User: The target is a pyridoxamine 5'-phosphate oxidase N-terminal domain-containing protein from Chloroflexota: MTSSTTNYFAPLEGAQFMVLTTYRANGTAVPTTVWFADAGGTLYITTNVQLKKVGRIRANPAATVAASDRVGTVQGPAIPAQARVLEPAEFPAAEAALRAKYGDLYATMTAQMDATQPPNSRIFIAVTPP

The starting binder is a nanobody: QVQLQESGGGLVQPGGSLRLSCAASGFTLSDYAMSWVRQAPGEGREWVSGIDAGDSYTDYADSVKGRFTIARDNVKNTLYLLMDSLKSDDTAVYYCAKGGPFESFRYLESIDSWGQGTQVTVSS

This is the structural model for those sequences.
Amino acid sequence: MTSSTTNYFAPLEGAQFMVLTTYRANGTAVPTTVWFADAGGTLYITTNVQLKKVGRIRANPAATVAASDRVGTVQGPAIPAQARVLEPAEFPAAEAALRAKYGDLYATMTAQMDATQPPNSRIFIAVTPP
Amino acid sequence: QVQLQESGGGLVQPGGSLRLSCAASGFTLSDYAMSWVRQAPGEGREWVSGIDAGDSYTDYADSVKGRFTIARDNVKNTLYLLMDSLKSDDTAVYYCAKGGPFESFRYLESIDSWGQGTQVTVSS
């Protein structure tokens, strides 16, 4: 029994990937396909601080999410959400959620990123109900 | 420093073939989703093909499917685009593109590094 009837993001249950849509200042929707983990009704993603979605989220927290396959083909309904770039004190909870879902693959990818990218390149984003 | 250097472009007749190469440095190419993206004169950038991190899962834009093949040589840290049955519509600057960590290859906004591009011209 893994389903929760109180989970706002229940349509994402079982999905390995999601399309996260963020918005430019002019309102243009910008989709990207990301890895995510649901912990307690909060979705966590990790990304490179240099990606433009980070700046878009800081400027406008409005977002949508939809279950997807590995290439971004949408497999479920678009769900309204909001996104927030986390502060470092919040990183351990986000990392724990992602590690729990993706296991050794997450550990390998983060080790490789940390070995090849400047310090502080890996950040976390929380996606919550609006 | 992440660097991507494309080569192999040129002038070719319709129906011809080219192989584009992208030498990567500053990172291990197989750790990231990688893409080829093209830009025709006066147009925006168009995703052409991608290959996923870690495995050989690939995908192609409908306009090139069956004609183009993306490949990766992990020993040489080099990405390739094998282009067959070229058409005038394939004329563009072709860019090698590196996806950010934990990103798939389909969306241009997932790209965190670009090469300078190589020109492909298909003329009758």
């Amino acid at each position: 029994m893994t389903s929760s009837t109180t989970n706002y993001f229940a349509p994402l249950e079982g999905a390995q990937f999601m399309v996260l849509t963020t918005y430019r200042a002019n309102g243009t929707a910008v989709p990207t396909t990301v890895w995510f983990a649901d912990a307690g009704g909060t979705l966590y993603i990790t990304t490179n601080v240099q990606l433009k979605k980070v700046g878009r989220i800081r400027a406008n927290p409005a977002a949508t999410v939809a279950a997807s396959d590995r290439v971004g083909t949408v497999q479920g309904p678009a769900i309204p959400a909001q996104a927030r770039v986390l502060e470092p004190a919040e990183f351990p909870a986000a990392e724990a959620a992602l590690r729990a879902k993706y296991g050794d693959l997450y550990a390998t990818m983060t080790a490789q990123m940390d070995a090849t990218q400047p310090p502080n390149s890996r950040i976390f984003i929380a996606v919550t109900p609006p | 420093q992440v660097q991507l250097q494309e080569s192999g472009g040129g002038l070719v007749q319709p129906g011809g073939s080219l192989r584009l190469s992208c030498a990567a440095s500053g990172f291990t190419l197989s750790d990231y989703a990688m893409s080829w993206v093209r830009q025709a004169p006066g147009e925006g950038r168009e995703w052409v093909s991608g290959i996923d991190a870690g495995d050989s899962y690939t995908d192609y834009a409908d306009s090139v499917k069956g004609r183009f093949t993306i490949a990766r040589d992990n020993v040489k840290n080099t990405l390739y685009l094998l282009m067959d049955s070229l058409k005038s519509d394939d004329t563009a600057v072709y860019y090698c593109a590196k996806g950010g960590p934990f990103e798939s290859f389909r969306y241009l906004e997932s790209i965190d590094s670009w090469g300078q591009g190589t020109q492909v011209t298909v003329s009758s």

Where do they meet?

Expert: The nanobody's CDR3 loop lies along the target strand around Thr33 and reaches the helices bearing Lys53 and Met109. CDR2 meets target Arg70, and CDR1 meets target Gln112 and Thr116. Numbering is sequential along each chain, not an antibody scheme. The structures are modeled, so every binding effect is a prediction rather than a measurement.

User: With proline in place of Phe102 and arginine in place of Glu103, both in CDR3, would the nanobody outcompete the starting design?

Expert: No, it is predicted to lose badly. Originally, Phe102 nestles among target Trp35, Thr46, Tyr106, Met109 and Thr110, while Glu103 forms a salt bridge with target Lys53. The variant cannot be placed reliably. Losing the aromatic ring and reversing the charge could each contribute.

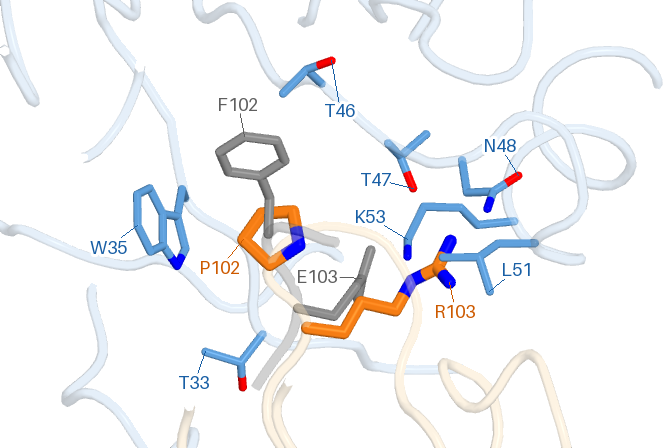
Proline 102 and arginine 103 (orange) are overlaid on the earlier pose with the old side chains (gray), near target Trp35 and Lys53 (blue). In every panel, a dashed line is a polar contact in that particular model; some don't hold up in repeat predictions, and the text doesn't count them.

User: Classify phenylalanine in place of Arg106 and asparagine in place of Glu109, in CDR3: enhancing, neutral or detrimental?

Expert: Neutral for predicted affinity, so the starting design remains the current lead. Position 106 lets go of target Val71 and Thr73, and position 109 loses salt bridges to target Arg24 and Arg56. New contacts elsewhere, including binder Phe102 against target Arg122, may compensate.

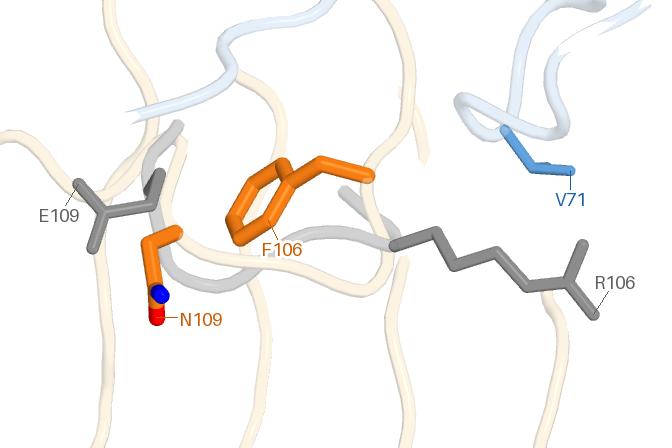
Phenylalanine 106 and asparagine 109 appear with target Val71, the old binder overlaid on the new pose.

User: Does isoleucine in place of Phe102, with tyrosine in place of Ser110 in CDR3, weaken or strengthen binding?

Expert: It weakens predicted binding, and no dependable pose emerges. Isoleucine lacks the ring that lies against target Trp35, while tyrosine adds bulk where Ser110 only grazes target Thr32, Thr33 and Leu51. Either swap could be responsible.

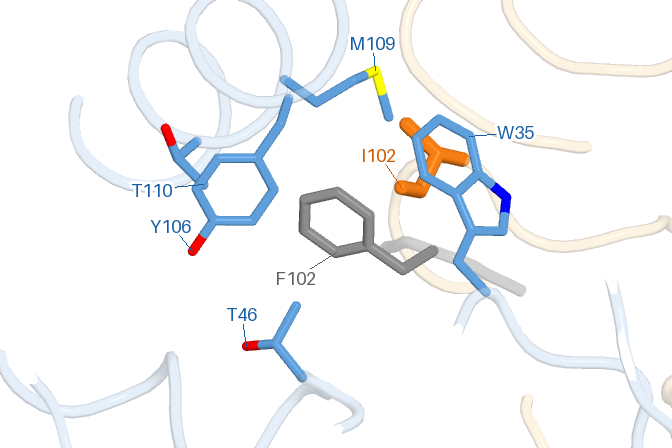
Isoleucine 102 is overlaid on the earlier pose beside target Trp35, Tyr106 and Met109.

User: Verdict on glycine in place of Ser104 and aspartate in place of Glu109, both in CDR3?

Expert: Beneficial, by prediction, and both carry forward into the current lead. Gly104 gives up serine's hydrogen bond to target Arg70 but keeps the backbone pairing with target Thr33. Asp109 loses the bridge to target Arg24, keeps the one to Arg56, and rests against Val30 and Thr32. Smaller residues may fit this strand more comfortably, though their separate effects are unknown.

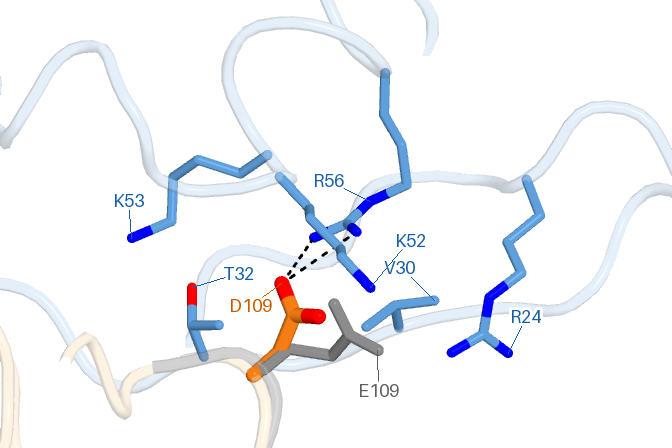
Aspartate replaces Glu109 near target Arg24, Val30, Thr32 and Arg56.

User: With proline in place of Gly26 in CDR1 and aspartate in place of Glu103, how does the binder compare with the current lead?

Expert: It is expected to bind worse. Asp103 still bonds with target Thr47 and Lys53, but the shorter chain no longer leans on Leu51. Pro26 loses glycine's faint contact with target Thr116. The cost may lie in reduced reach or a stiffer CDR1.

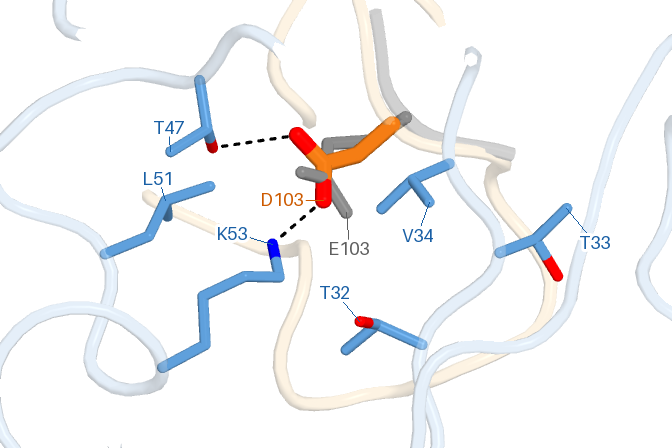
Aspartate replaces Glu103 near target Thr47, Leu51 and Lys53.

User: Can a variant with isoleucine in place of Phe102 and lysine in place of Gly104 out-bind the current lead?

Expert: No, the prediction is a tie, so neither swap stays. Ile102 touches target Thr46, Met109 and Met113, and its backbone hydrogen-bonds to Trp35. Lys104 stretches across target Phe17, Thr33, Trp35 and Arg70, perhaps offsetting the missing ring despite bringing two positive charges together. Isoleucine is thus tolerated in this setting.

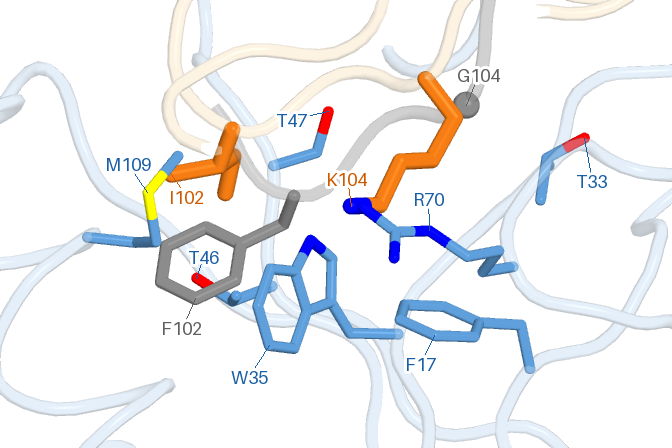
Isoleucine 102 and lysine 104 appear with target Phe17, Trp35, Arg70 and Met109.

User: Would tryptophan in place of both Arg106 and Asp109 outcompete the current lead?

Expert: No, it is predicted to lose by a wide margin, with no trustworthy pose. In the lead, Arg106 touches target Val71 and Asp109 pairs with target Arg56. Two bulky rings may be hard to fit, and neither can form a salt bridge.

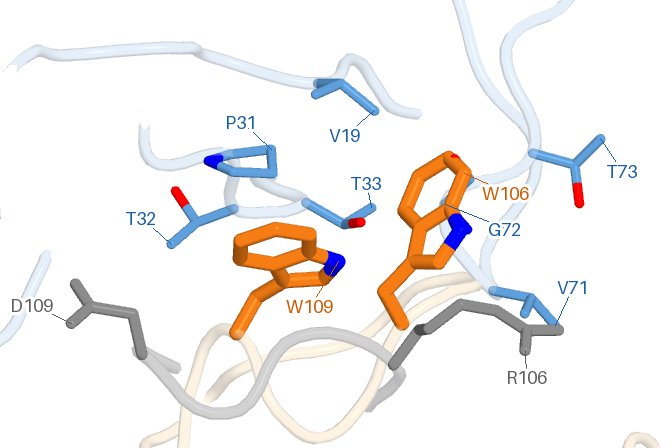
Tryptophans 106 and 109 are overlaid on the earlier pose near target Pro31, Thr32 and Val71.

User: How would you classify serine in place of Phe102 with leucine in place of Arg106?

Expert: Strongly detrimental to computed affinity, and the pose is uncertain. Small, polar serine probably cannot fill the largely hydrophobic pocket around target Trp35 and Tyr106. Leucine's effect beside target Val71 cannot be separated out.

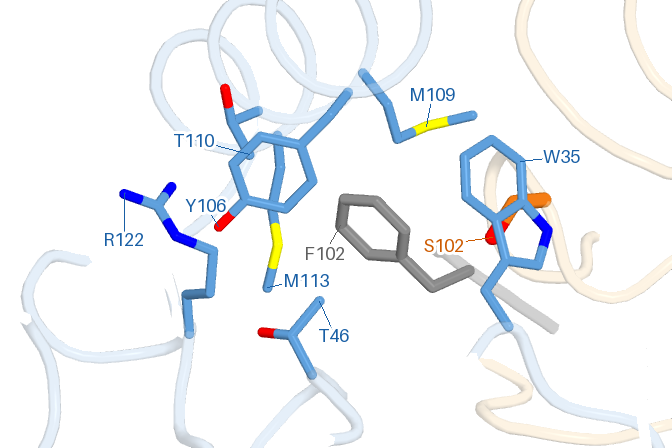
Serine 102 is overlaid on the earlier pose among target Trp35, Tyr106 and Met109.

User: Does tryptophan in place of Phe102, with aspartate in place of Glu103, weaken or strengthen binding?

Expert: It greatly weakens modeled binding, leaving no reliable placement. Tryptophan may be too large for the pocket beside target Trp35. Aspartate, which misses target Leu51 in an earlier round, may add to the loss.

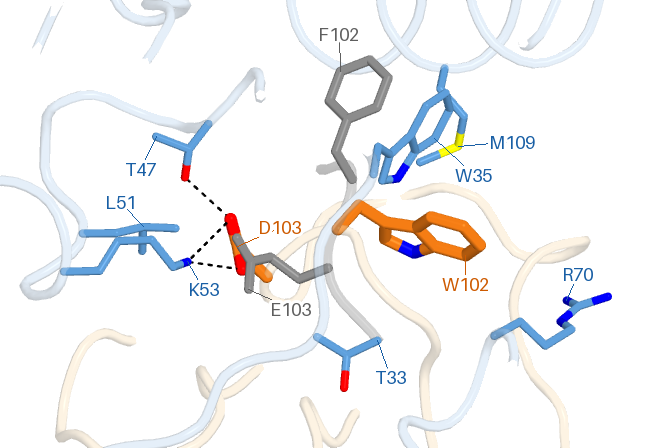
Tryptophan 102 and aspartate 103 appear with target Trp35, Leu51 and Lys53.

User: Verdict on tyrosine in place of Phe27 and serine in place of Asp31, both in CDR1?

Expert: Beneficial in the prediction, so both join the current lead. Tyr27 brushes target Thr116, where phenylalanine has no lasting contact. Ser31 preserves aspartate's hydrogen bond and packing with target Gln112, without the charge. These small differences do not clearly explain the gain.

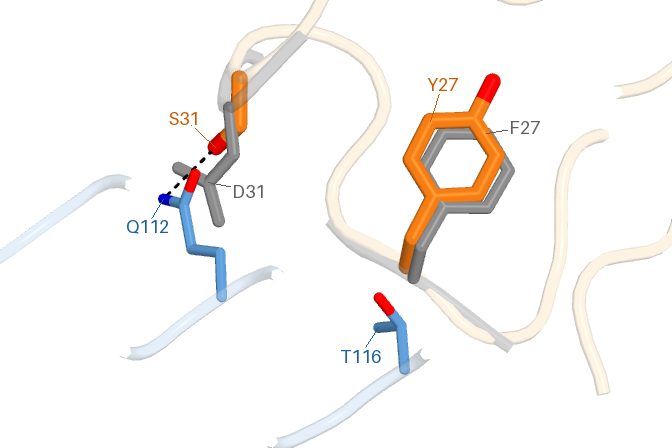
Tyrosine 27 and serine 31 appear with target Gln112 and Thr116.

User: With valine in place of Pro101 and arginine in place of Phe102, in CDR3, how does the binder compare?

Expert: It is predicted to bind far worse than the current lead, and in a different pose. Val101 loses proline's contact with target Met113, and Arg102 retains only target Trp35. A charged side chain probably suits this greasy pocket poorly.

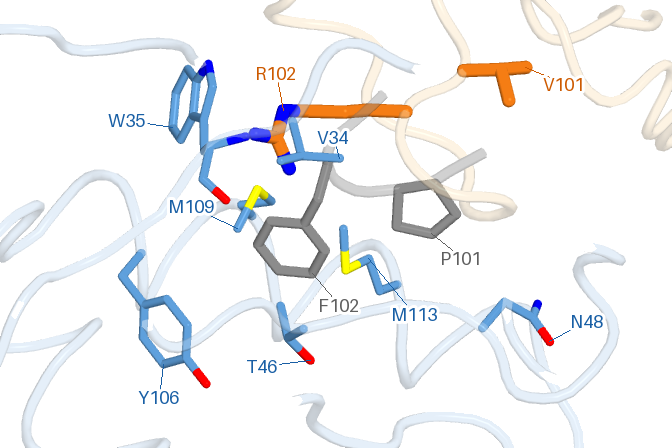
Valine 101 and arginine 102 appear with target Trp35, Tyr106 and Met113.

User: Can tyrosine in place of Phe102, with asparagine in place of Arg106, out-bind the current lead?

Expert: No, it is predicted to fall far short. Yet Tyr102 keeps the pocket contacts and adds a hydrogen bond to the backbone of target Thr110, while Asn106 holds target Val71 but releases Gly72. Burying a hydroxyl may be costly, but the contacts do not explain so large a drop.

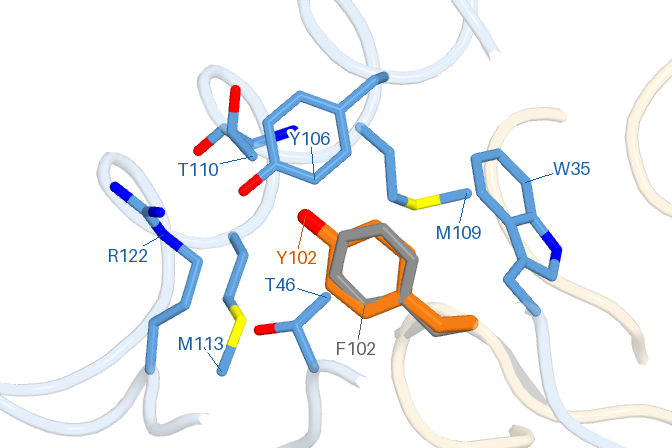
Tyrosine replaces Phe102 among target Trp35, Tyr106 and Thr110.

User: Would glutamine in place of both Glu103 and Arg106 outcompete the current lead?

Expert: No, it is expected to lose heavily. Gln103 still meets target Thr47 and Leu51, but the salt bridge to Lys53 becomes an ordinary hydrogen bond. Gln106 stays on target Val71 and leaves Gly72. This suggests the charge at 103 matters, though the round does not isolate it.

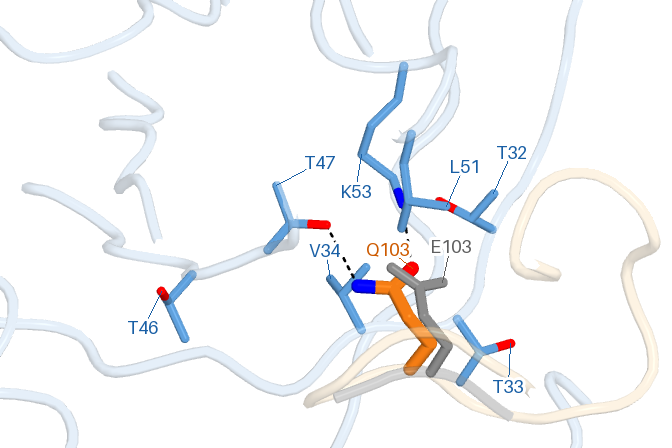
Glutamine replaces Glu103 near target Thr47, Leu51 and Lys53.

User: Classify histidine in place of Tyr27 with leucine in place of Glu103.

Expert: Severely detrimental to predicted affinity, with no convincing pose. Leucine cannot reproduce glutamate's bonds to target Thr47 and Lys53. That seems the likelier cause, since Tyr27 only skims target Thr116.

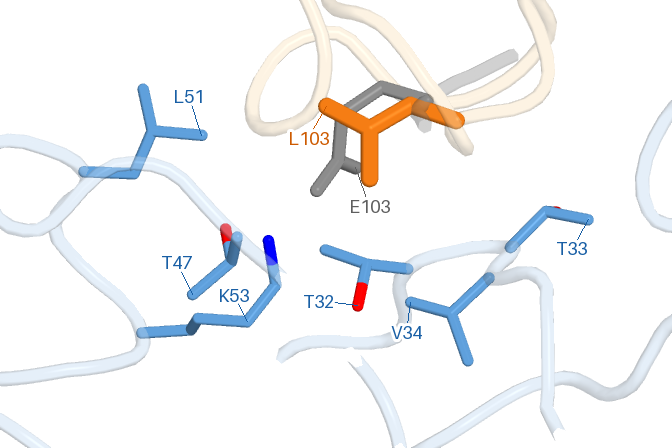
Leucine replaces Glu103 near target Thr47, Leu51 and Lys53.

User: Does alanine in place of Gly100, with proline in place of Arg106, both in CDR3, weaken or strengthen binding?

Expert: It strengthens predicted binding, and both enter the current lead. Ala100 gains a light touch on target Leu51. Pro106 gives up target Val71 and Gly72, and binder Tyr107 loses contacts too, but binder Ser31 and Tyr32 engage target Gln112 more fully. Both swaps restrict backbone motion, so they may steady a favorable loop shape.

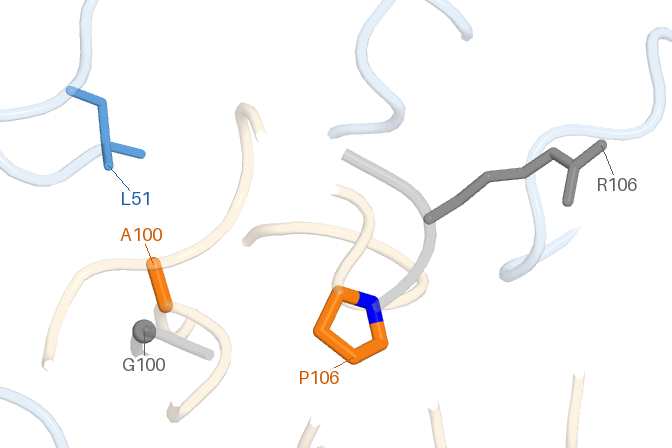
Alanine 100 and proline 106 appear with target Leu51, the old binder overlaid on the new pose.

User: Verdict on glutamine in place of Ala33 in CDR1 and isoleucine in place of Pro101?

Expert: Highly detrimental, by prediction, and the pose is unresolved. In the lead, Ala33 just reaches target Arg70, while Pro101 sits against target Met109, Gln112 and Met113. Larger side chains may crowd these spots, or removing proline may loosen the loop.

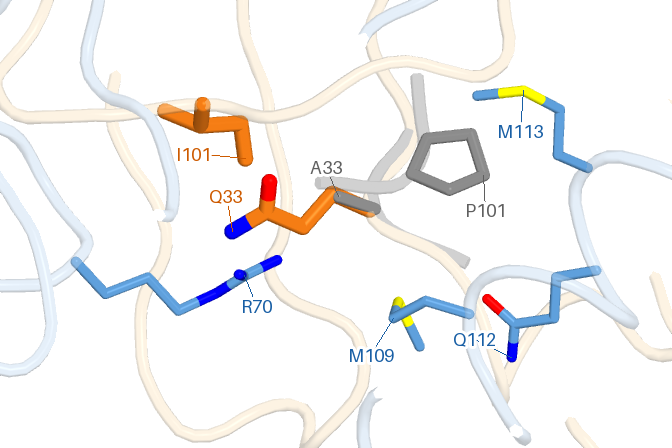
Glutamine 33 and isoleucine 101 are overlaid on the earlier pose near target Arg70, Met109 and Met113.

User: With glutamine in place of Lys98 and methionine in place of Tyr107, in CDR3, how does the binder compare?

Expert: It is computed to bind far worse than the current lead. Gln98 loses lysine's contact with target Thr116, while position 107 only grazes target Val71 either way. The pose shifts, and binder Tyr32 stops packing against target Gln112 and Thr116. That rearrangement may explain the loss, but either swap could trigger it.

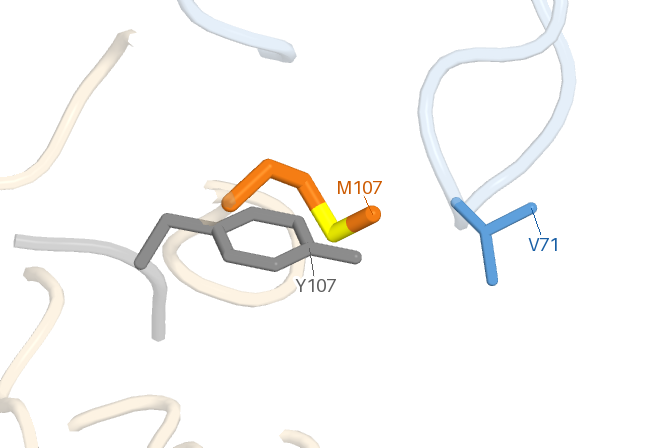
Methionine replaces Tyr107 beside target Val71.

User: Which design is best overall?

Expert: The one carrying Tyr27, Ser31, Ala100, Gly104, Pro106 and Asp109. It is predicted to bind far better than the start, with a confidently modeled interface: QVQLQESGGGLVQPGGSLRLSCAASGYTLSSYAMSWVRQAPGEGREWVSGIDAGDSYTDYADSVKGRFTIARDNVKNTLYLLMDSLKSDDTAVYYCAKGAPFEGFPYLDSIDSWGQGTQVTVSS

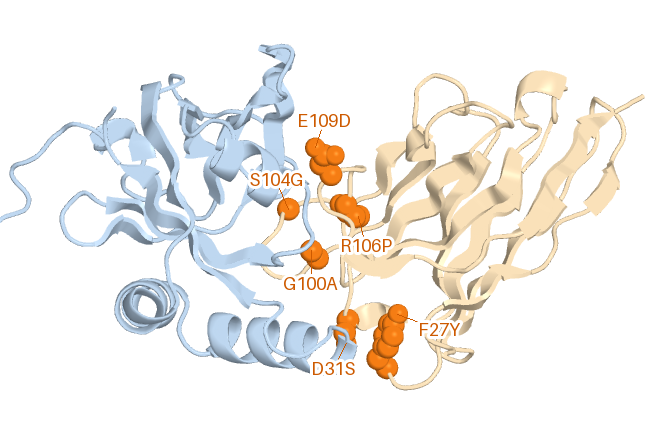
The final complex shows the target in pale blue and the binder in pale orange, with side chains that differ from the start as orange spheres.

User: What does this target want from a binder?

Expert: The predictions favor a CDR3 with phenylalanine at 102 for the pocket around target Trp35, and glutamate at 103, long enough to touch target Leu51 and charged to pair with Lys53. Around these, binder Pro101 meets the target's Met113 helix, Gly104 pairs with the backbone of target Thr33, and Phe105 covers target Val71. Binder Asp52 and Asp109 answer target Arg70 and Arg56, while binder Tyr27, Ser31, Tyr32 and Lys98 line the patch at target Gln112 and Thr116. Alanine at 100 with proline at 106 is also favored, possibly for loop shape.

The predictions argue against polar, charged or oversized residues at 102, shortening or neutralizing Glu103, replacing Pro101, and paired bulky rings at 106 and 109. Because the swaps all come in pairs, each single-position preference remains an inference.